The target was a Holliday junction resolvase from Nanoarchaeota, or possibly one domain of it. Such enzymes cut four-way DNA junctions.

Target sequence: MANNYKIGYYYERKVKSILEKQGYTTWRTPGSHSPIDIIALSRDGKIKLIQVKRNRKKIKLHNINYMDLYQLYNLVKYYEKSQNIDIEVWIFNENNLDIYNKNDILNIKNAISLQS

Starting nanobody, numbered sequentially along its chain: QVQLVESGGGLVQPGGSLRLSCAASGSTYSPYARGWYRQAPGKQRELVAHIGIDGNLNYADSVKGRFTISRDNAKNTVYLQMNSLKPEDTAVYYCNENRSGRVNDYLYGPSGFVSWGQGTQVTVSS

A model of the two together, with the target as the first chain:
């Protein structure tokens, strides 16, 4: 019925819709090797950088592709001291959404071991 | 991290009104689900009112028509307007923020994805 590209685009549009209803301005990133799918700007000028993941089975943050996780971890470390930049992973599992934040990313043991 | 600060509790006569406020501060700005819960002594914490991540509003049956939850996104604040207060509304009222749950309903996810305020006492007594 729907192709996989259209399904992937659906979840990115859903993230945009949720954020825009809350007053954020949002953009999708171009198709690239970027770990970030959505950029959102709040009304007071703060930035959310969001990777959107979708899986038919429930997965947690440590189950995502480790190259993606490695890239996200490095991004979080680079902006670790920023008060204006949030980095999140939004994981859709069927009709559920889990939002992992900067601290969740920093505290992943497997990602830390991949770094050292 | 996120700090949730409730205000607006107090002592009120039956039939009176109160407005609770819950401001979220820190590095995170909401689109997250927000809710009000209450706990009377010796009872379990129960849902009062909830705004889902998609903006849907949900109320406990015991407060429908009397309580109204609302949100001011610019202030990252949620409110609970409580009208026609009854003695059975006496409780500590807690607000929360939830980063997990069903996208199109008011249920929150357990453990690790929920932040709670410290609570504000509401007492309805003559």
């Amino acid at each position: 019925m729907a192709n996989n590209y259209k399904i992937g685009y659906y979840y990115e549009r859903k993230v945009k819709s949720i954020l825009e209803k809350q007053g954020y301005t949002t953009w999708r990133t171009p198709g690239s090797h970027s770990p970030i799918d959505i950029i959102a700007l709040s009304r007071d000028g703060k930035i959310k950088l969001i990777q959107v993941k979708r899986n038919r089975k429930k997965i947690k943050l440590h189950n995502i592709n480790y190259m993606d996780l490695y890239q996200l971890y490095n991004l979080v470390k680079y902006y670790e001291k920023s008060q204006n930049i949030d980095i999140e992973v939004w994981i859709f599992n069927e009709n559920n959404l889990d939002i992992y934040n900067k601290n969740d990313i920093l505290n992943i043991k497997n990602a830390i071991s991949l770094q050292s | 991290q996120v700090q949730l600060v409730e205000s607006g509790g107090g002592l009120v006569q039956p039939g009176g009104s109160l407005r609770l406020s819950c401001a979220a501060s820190g590095s995170t700005y909401s689109p997250y689900a927000r809710g009000w819960y209450r706990q009377a002594p010796g009872k379990q914490r129960e849902l009062v009112a909830h705004i889902g991540i998609d903006g849907n509003l949900n109320y406990a049956d015991s407060v429908k028509g009397r309580f109204t939850i609302s949100r001011d996104n610019a202030k990252n604040t949620v409110y609970l307007q409580m009208n026609s207060l009854k003695p059975e509304d006496t409780a500590v009222y807690y607000c929360n923020e939830n980063r997990s749950g069903r996208v199109n309903d008011y249920l929150y996810g357990p453990s690790g994805f929920v932040s709670w305020g410290q609570g504000t006492q509401v007492t309805v007594s003559s």

The target site included a helix bearing Ile18 and Gln22, strands bearing Lys48, Glu88 and Trp90, and the stretch from Asn95 to Tyr100. The binder's CDR3 loop lay along that stretch, with CDR1 and CDR2 nearby. All structures and effects here came from computed predictions of the interface, not from measurements. Substitutions always refer to the binder, and the residues it touched belong to the target.

## Trial 1: CDR1 and CDR2

Thr28Arg, Tyr32Lys and Asp54Leu came together. Tyr32 had hydrogen-bonded to target Lys48 and Glu88 and packed against Ile99. Thr28 only grazed Lys48 and Asp86, and Asp54 had no lasting contact.

For predicted binding, the trio was very harmful, and no reliable pose emerged. Losing the well-connected tyrosine was a plausible cause, though it was not isolated.

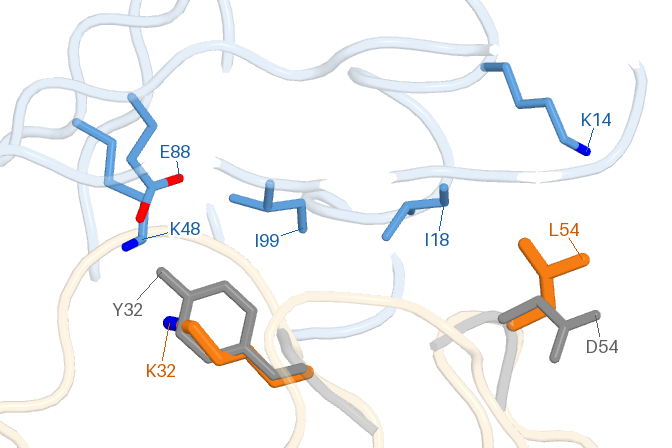
Tyr32Lys and Asp54Leu overlaid on the starting pose near target Ile18, Lys48 and Glu88, with old side chains gray, new ones orange and target residues blue. The close-ups each come from a single predicted structure, whose polar contacts are dashed; only those that persist from model to model count as bonds in the text.

## Trial 2: CDR3

Val103Ile was paired with Ser111Gly. Val103 had made a backbone hydrogen bond with target Asn95, while Ser111 had no steady partner.

With both in place, predicted binding stayed level. Ile103 kept the bond and packed against Phe92 and Asn95, but binder Pro31 left Trp90. Neither substitution was kept.

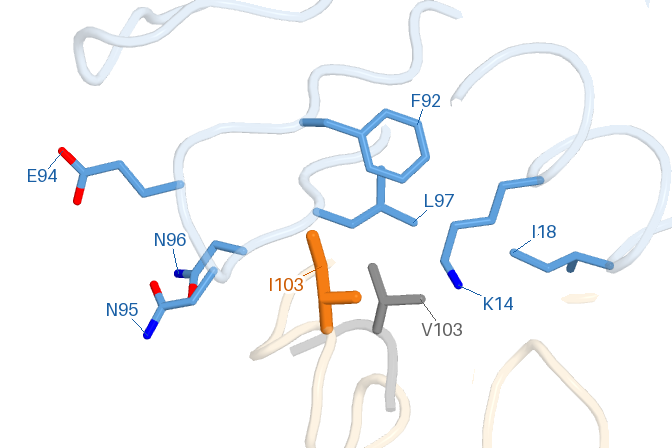
Val103Ile near target Phe92 and Asn95.

## Trial 3: Positions 32, 99 and 100

Next came Tyr32Arg, Arg99Gln and Ser100Asn. Tyr32 had its starting contacts. Arg99 had hydrogen-bonded to target Ile99's backbone and formed a salt bridge with Asp104, and Ser100 had hydrogen-bonded to Asp98.

This variant was predicted to bind far worse and had no dependable pose. Neutral glutamine cannot form a salt bridge, but any of the three changes could have been responsible.

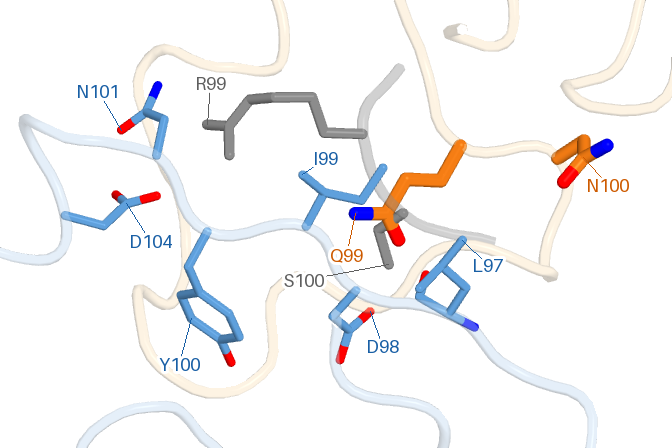
Arg99Gln and Ser100Asn overlaid on the starting pose near target Asp98, Ile99 and Asp104.

## Trial 4: Along CDR3

This trial combined Gly101Asp, Val103Ile and Gly109Ser. Gly101 and Val103 had made backbone hydrogen bonds with target Leu97 and Asn95, respectively. Gly109 had no regular contact.

For modelled binding, the combination was beneficial, and it became the current lead. Asp101 kept the backbone bond, added another hydrogen bond to Leu97's backbone and packed against Asn96 and Leu97. Binder Arg102 gained a salt bridge with Asp98, while Ile103 and Ser109 made no steady contact. A better-seated loop may have explained the gain.

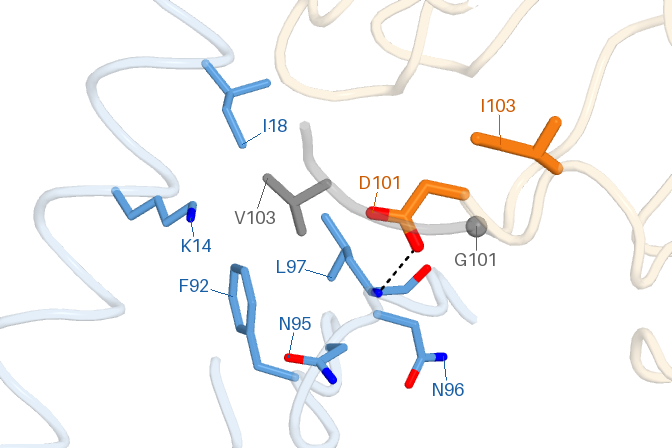
Gly101Asp and Val103Ile near target Asn95, Asn96 and Leu97.

## Trial 5: Positions 32 and 100

Tyr32Lys was joined by Ser100Leu. In the current lead, Tyr32 hydrogen-bonded to target Glu88 and touched Ile99, and Ser100 hydrogen-bonded to Asp98.

With this pair, predicted binding fell sharply, leaving the pose uncertain. Lysine lacks tyrosine's flat packing surface, and leucine's side chain cannot hydrogen-bond, so both losses may have mattered.

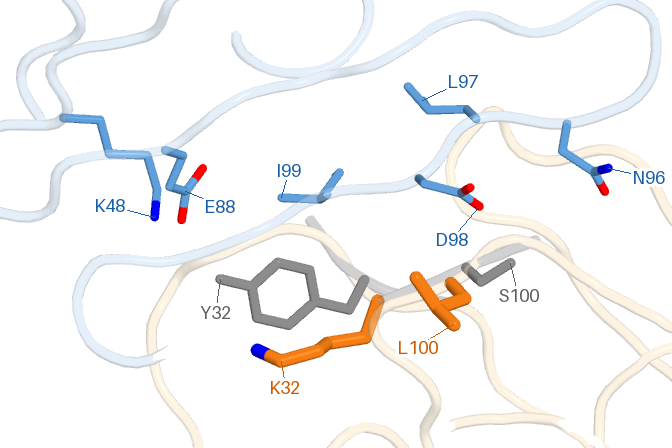
Ser100Leu and Tyr32Lys near target Glu88, Asp98 and Ile99.

## Trial 6: Positions 29 and 54

Tyr29Met accompanied Asp54Val. Tyr29 had packed against target Tyr24, Ser42 and Arg43, its backbone hydrogen-bonding to Tyr24. Asp54 had rested on Ile18.

The variant was predicted to bind no differently and was set aside. Met29 kept the backbone bond and packed against Gln22 and Tyr24, and Val54 still met Ile18. Preserving those contacts probably sufficed.

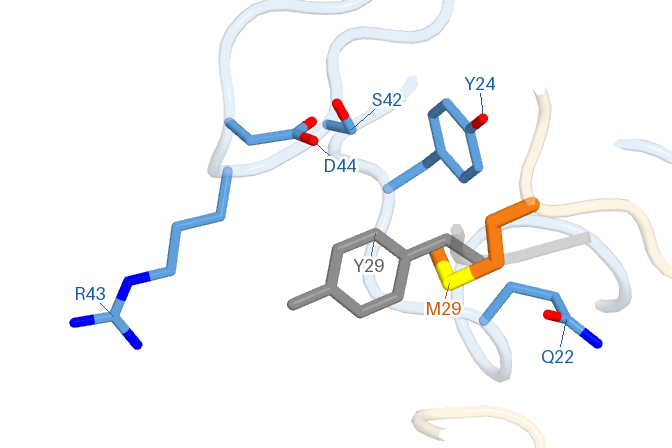
Tyr29Met near target Gln22 and Tyr24.

## Trial 7: Positions 31 and 101

Pro31Phe came with Asp101Gly. Pro31 had packed against target Leu19, Lys48 and Trp90, and Asp101 had engaged Asn96 and Leu97.

For predicted binding, the pair was inconsequential, so the current lead stood. Phe31 packed against Gln22 and bonded to it through its backbone, while Gly101 retained just the backbone bond with Leu97. Binder Ser30 gained hydrogen bonds to Lys48 and Asp86, perhaps offsetting lost packing.

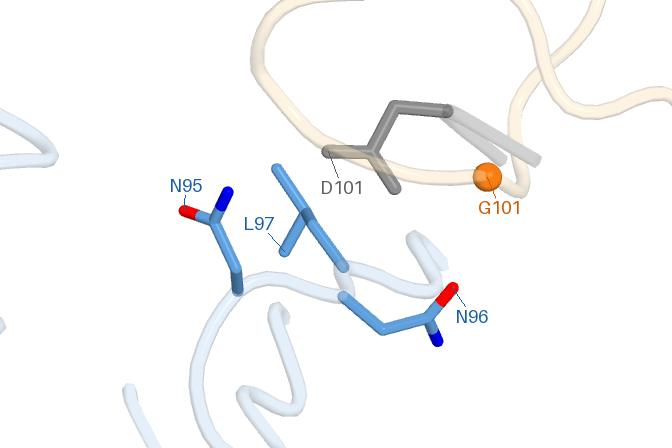
Asp101Gly near target Asn96 and Leu97.

## Trial 8: Positions 31 and 113

The substitutions were Pro31Thr and Phe113Ile. Pro31 had lain against target Leu19, Lys48 and Trp90, and Phe113 against Asp98, Ile99 and Tyr100.

With these in place, computed binding fell. Thr31 touched Leu19 and Gln22, but Ile113 made no lasting contact. The smaller, branched side chain probably could not cover the surface that the ring had.

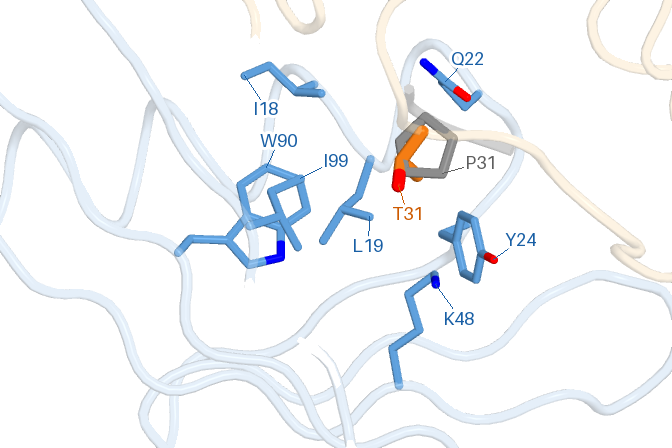
Pro31Thr near target Leu19, Gln22 and Trp90.

## Trial 9: Two aromatic positions

Tyr32Trp and Phe113Leu replaced the ring that met target Glu88 and Ile99 and the ring that covered Asp98 through Tyr100.

The variant was predicted to bind much worse, with no trustworthy pose. Tryptophan is bulkier than tyrosine and leucine smaller than phenylalanine, so either could have spoiled the fit.

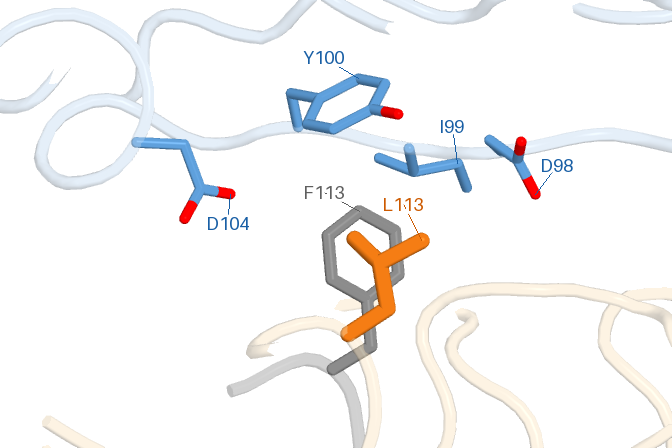
Phe113Leu near target Asp98, Ile99 and Tyr100.

## Trial 10: Neighbors in CDR1

Pro31Leu and Tyr32Phe altered the proline beside target Leu19, Lys48 and Trp90 and the tyrosine bonded to Glu88.

For modelled binding, the pair was harmful. Leu31 touched only Gln22, and Phe32 had no steady contact. Phenylalanine lacks only tyrosine's hydroxyl, suggesting that the bond to Glu88 had held the ring in place, although Leu31 may have contributed.

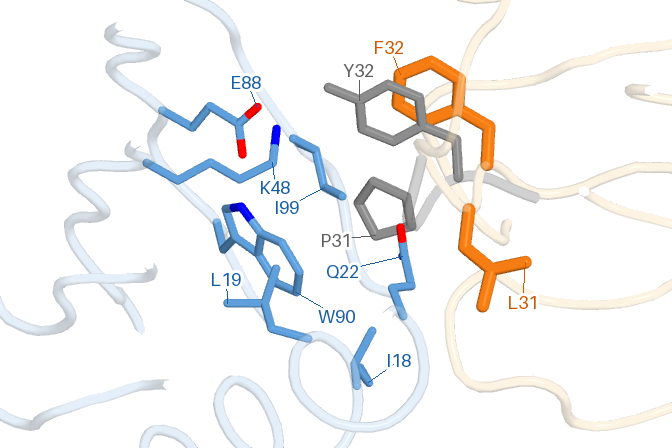
Pro31Leu and Tyr32Phe near target Gln22, Glu88 and Ile99.

## Trial 11: Positions 101 and 108

Asp101Gly was tried with Tyr108Pro. Asp101 had engaged target Asn96 and Leu97, whereas Tyr108 had no persistent contact.

With both in place, predicted binding rose, making this the current lead. The pose shifted: binder Pro31 and Ile53 reached Gln22, and Tyr32 packed against Glu88. Gly101 kept its backbone bond with Leu97, so the aspartate was evidently dispensable here. Pro108 made no steady contact but may have helped by constraining the loop.

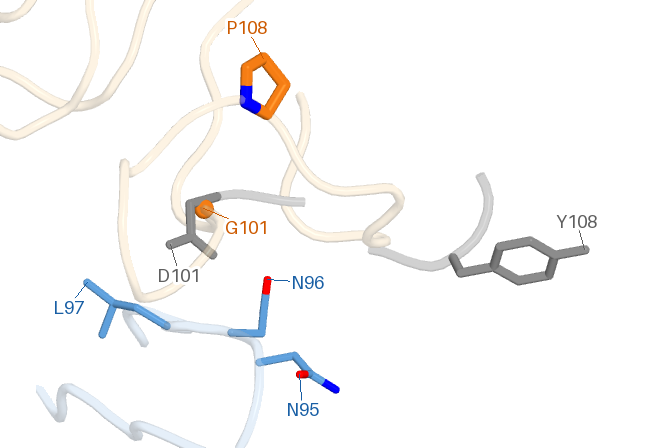
Asp101Gly and Tyr108Pro, with target Asn95, Asn96 and Leu97.

## Trial 12: Positions 29 and 31

Tyr29Phe was combined with Pro31Thr. By now Tyr29 only brushed target Tyr24 and Lys46, and Pro31 rested on Gln22.

The variant was predicted to bind better and became the current lead. Phe29 packed against Lys46, Lys48, Asn84 and Asp86, plausibly using the lysines' hydrocarbon stems. Thr31 packed against Gln22 and hydrogen-bonded to it through both backbone and side chain. Pro31Thr had also appeared in trial 8's weaker prediction, so the pose or the accompanying substitution probably mattered.

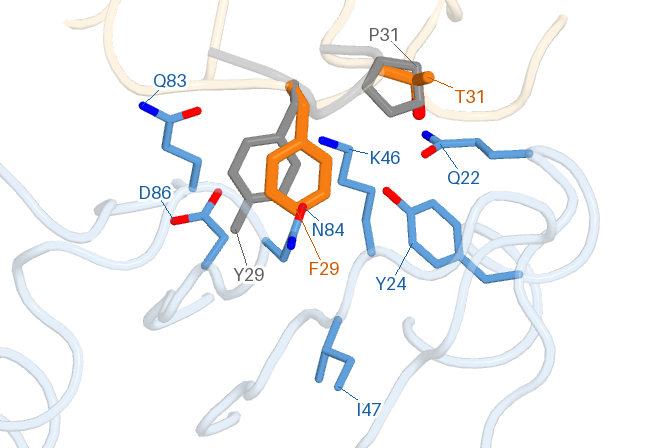
Tyr29Phe and Pro31Thr near target Gln22, Lys46, Asn84 and Asp86.

## Trial 13: Positions 29, 32 and 100

Phe29Leu, Tyr32Glu and Ser100Lys came next. Phe29 had occupied the patch around target Lys46, Tyr32 had bonded to Glu88, and Ser100 to Asp98.

For predicted binding, the set was severely harmful, and no credible pose remained. Glu32 may have been repelled by target Glu88, though the effects could not be separated.

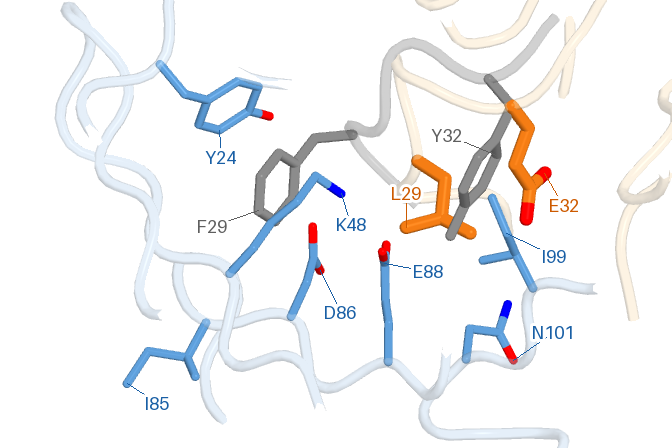
Phe29Leu and Tyr32Glu near target Lys48, Asp86 and Glu88.

## Trial 14: Positions 28, 29 and 53

This trial made Thr28Ser, Phe29Met and Ile53Trp. Thr28 had no regular partner, and Phe29 lay by target Lys46 and Lys48. Ile53 packed against Ile18 and Trp90, its backbone bonding to Gln22.

With all three, computed binding fell steeply, and the pose became unreliable. Methionine at 29 had been tolerated in trial 6, though in a different pose, so crowding by Trp53 was a reasonable suspect.

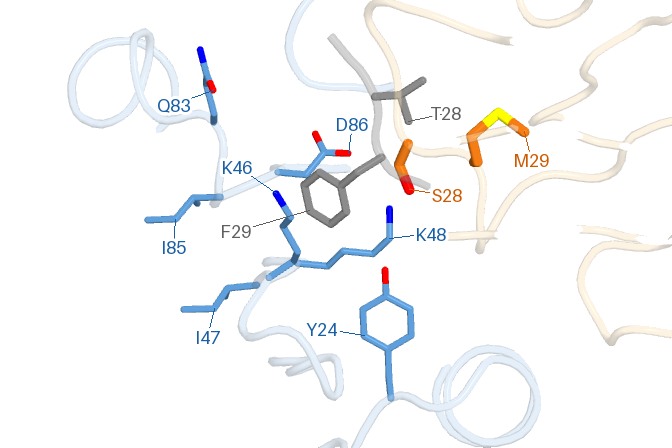
Phe29Met and Thr28Ser overlaid on the current lead's pose near target Lys46, Lys48 and Asp86.

## Trial 15: Positions 100 and 106

Ser100Tyr was paired with Tyr106Ile. Ser100 had hydrogen-bonded to target Asp98, and Tyr106 had packed against Ile18 and Leu97.

The variant was predicted to bind far worse. Tyr100 leaned on Asp98 without the hydrogen bond, and Ile106 had no steady contact. Binder Thr31 also lost its side-chain bond to Gln22, suggesting that the disturbance spread beyond CDR3.

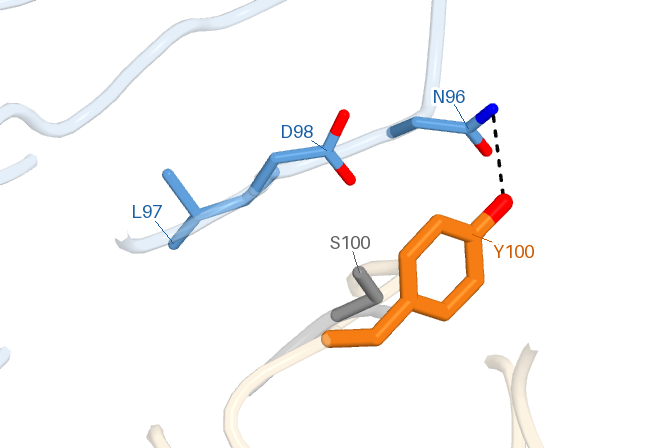
Ser100Tyr near target Asn96, Leu97 and Asp98.

## The resulting design

Trial 12 gave the best design, carrying Tyr29Phe, Pro31Thr, Val103Ile, Tyr108Pro and Gly109Ser. It was predicted to bind far better than the start, with moderate confidence in its interface.

Final sequence: QVQLVESGGGLVQPGGSLRLSCAASGSTFSTYARGWYRQAPGKQRELVAHIGIDGNLNYADSVKGRFTISRDNAKNTVYLQMNSLKPEDTAVYYCNENRSGRINDYLPSPSGFVSWGQGTQVTVSS

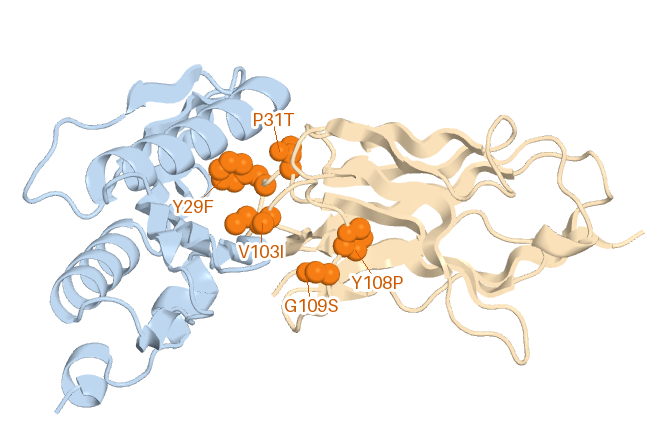
The final complex, with the target pale blue, the binder pale orange and side chains differing from the start as orange spheres.

The predictions favored a CDR3 whose backbone paired with target Ile99, Leu97 and Asn95 through binder positions 99, 101 and 103. Its side chains supplied arginine at 99 for Asp104, a small hydroxyl at 100 for Asp98, and isoleucine at 103, which eventually packed against Tyr11 and Phe92. Aromatic rings at 106 and 113 covered Ile18 and Leu97, and Asp98 through Tyr100, respectively.

Elsewhere, they favored tyrosine at 32 for target Glu88 and Ile99, phenylalanine at 29 for the lysine patch, threonine at 31 for Gln22, and a compact hydrophobe at 53 for Ile18 and Trp90. Substitutions always came in groups, so these preferences remained inferences. Even so, the predictions argued against replacing Tyr32, enlarging Ser100 or removing the Phe113 ring, since every variant that did so fared worse.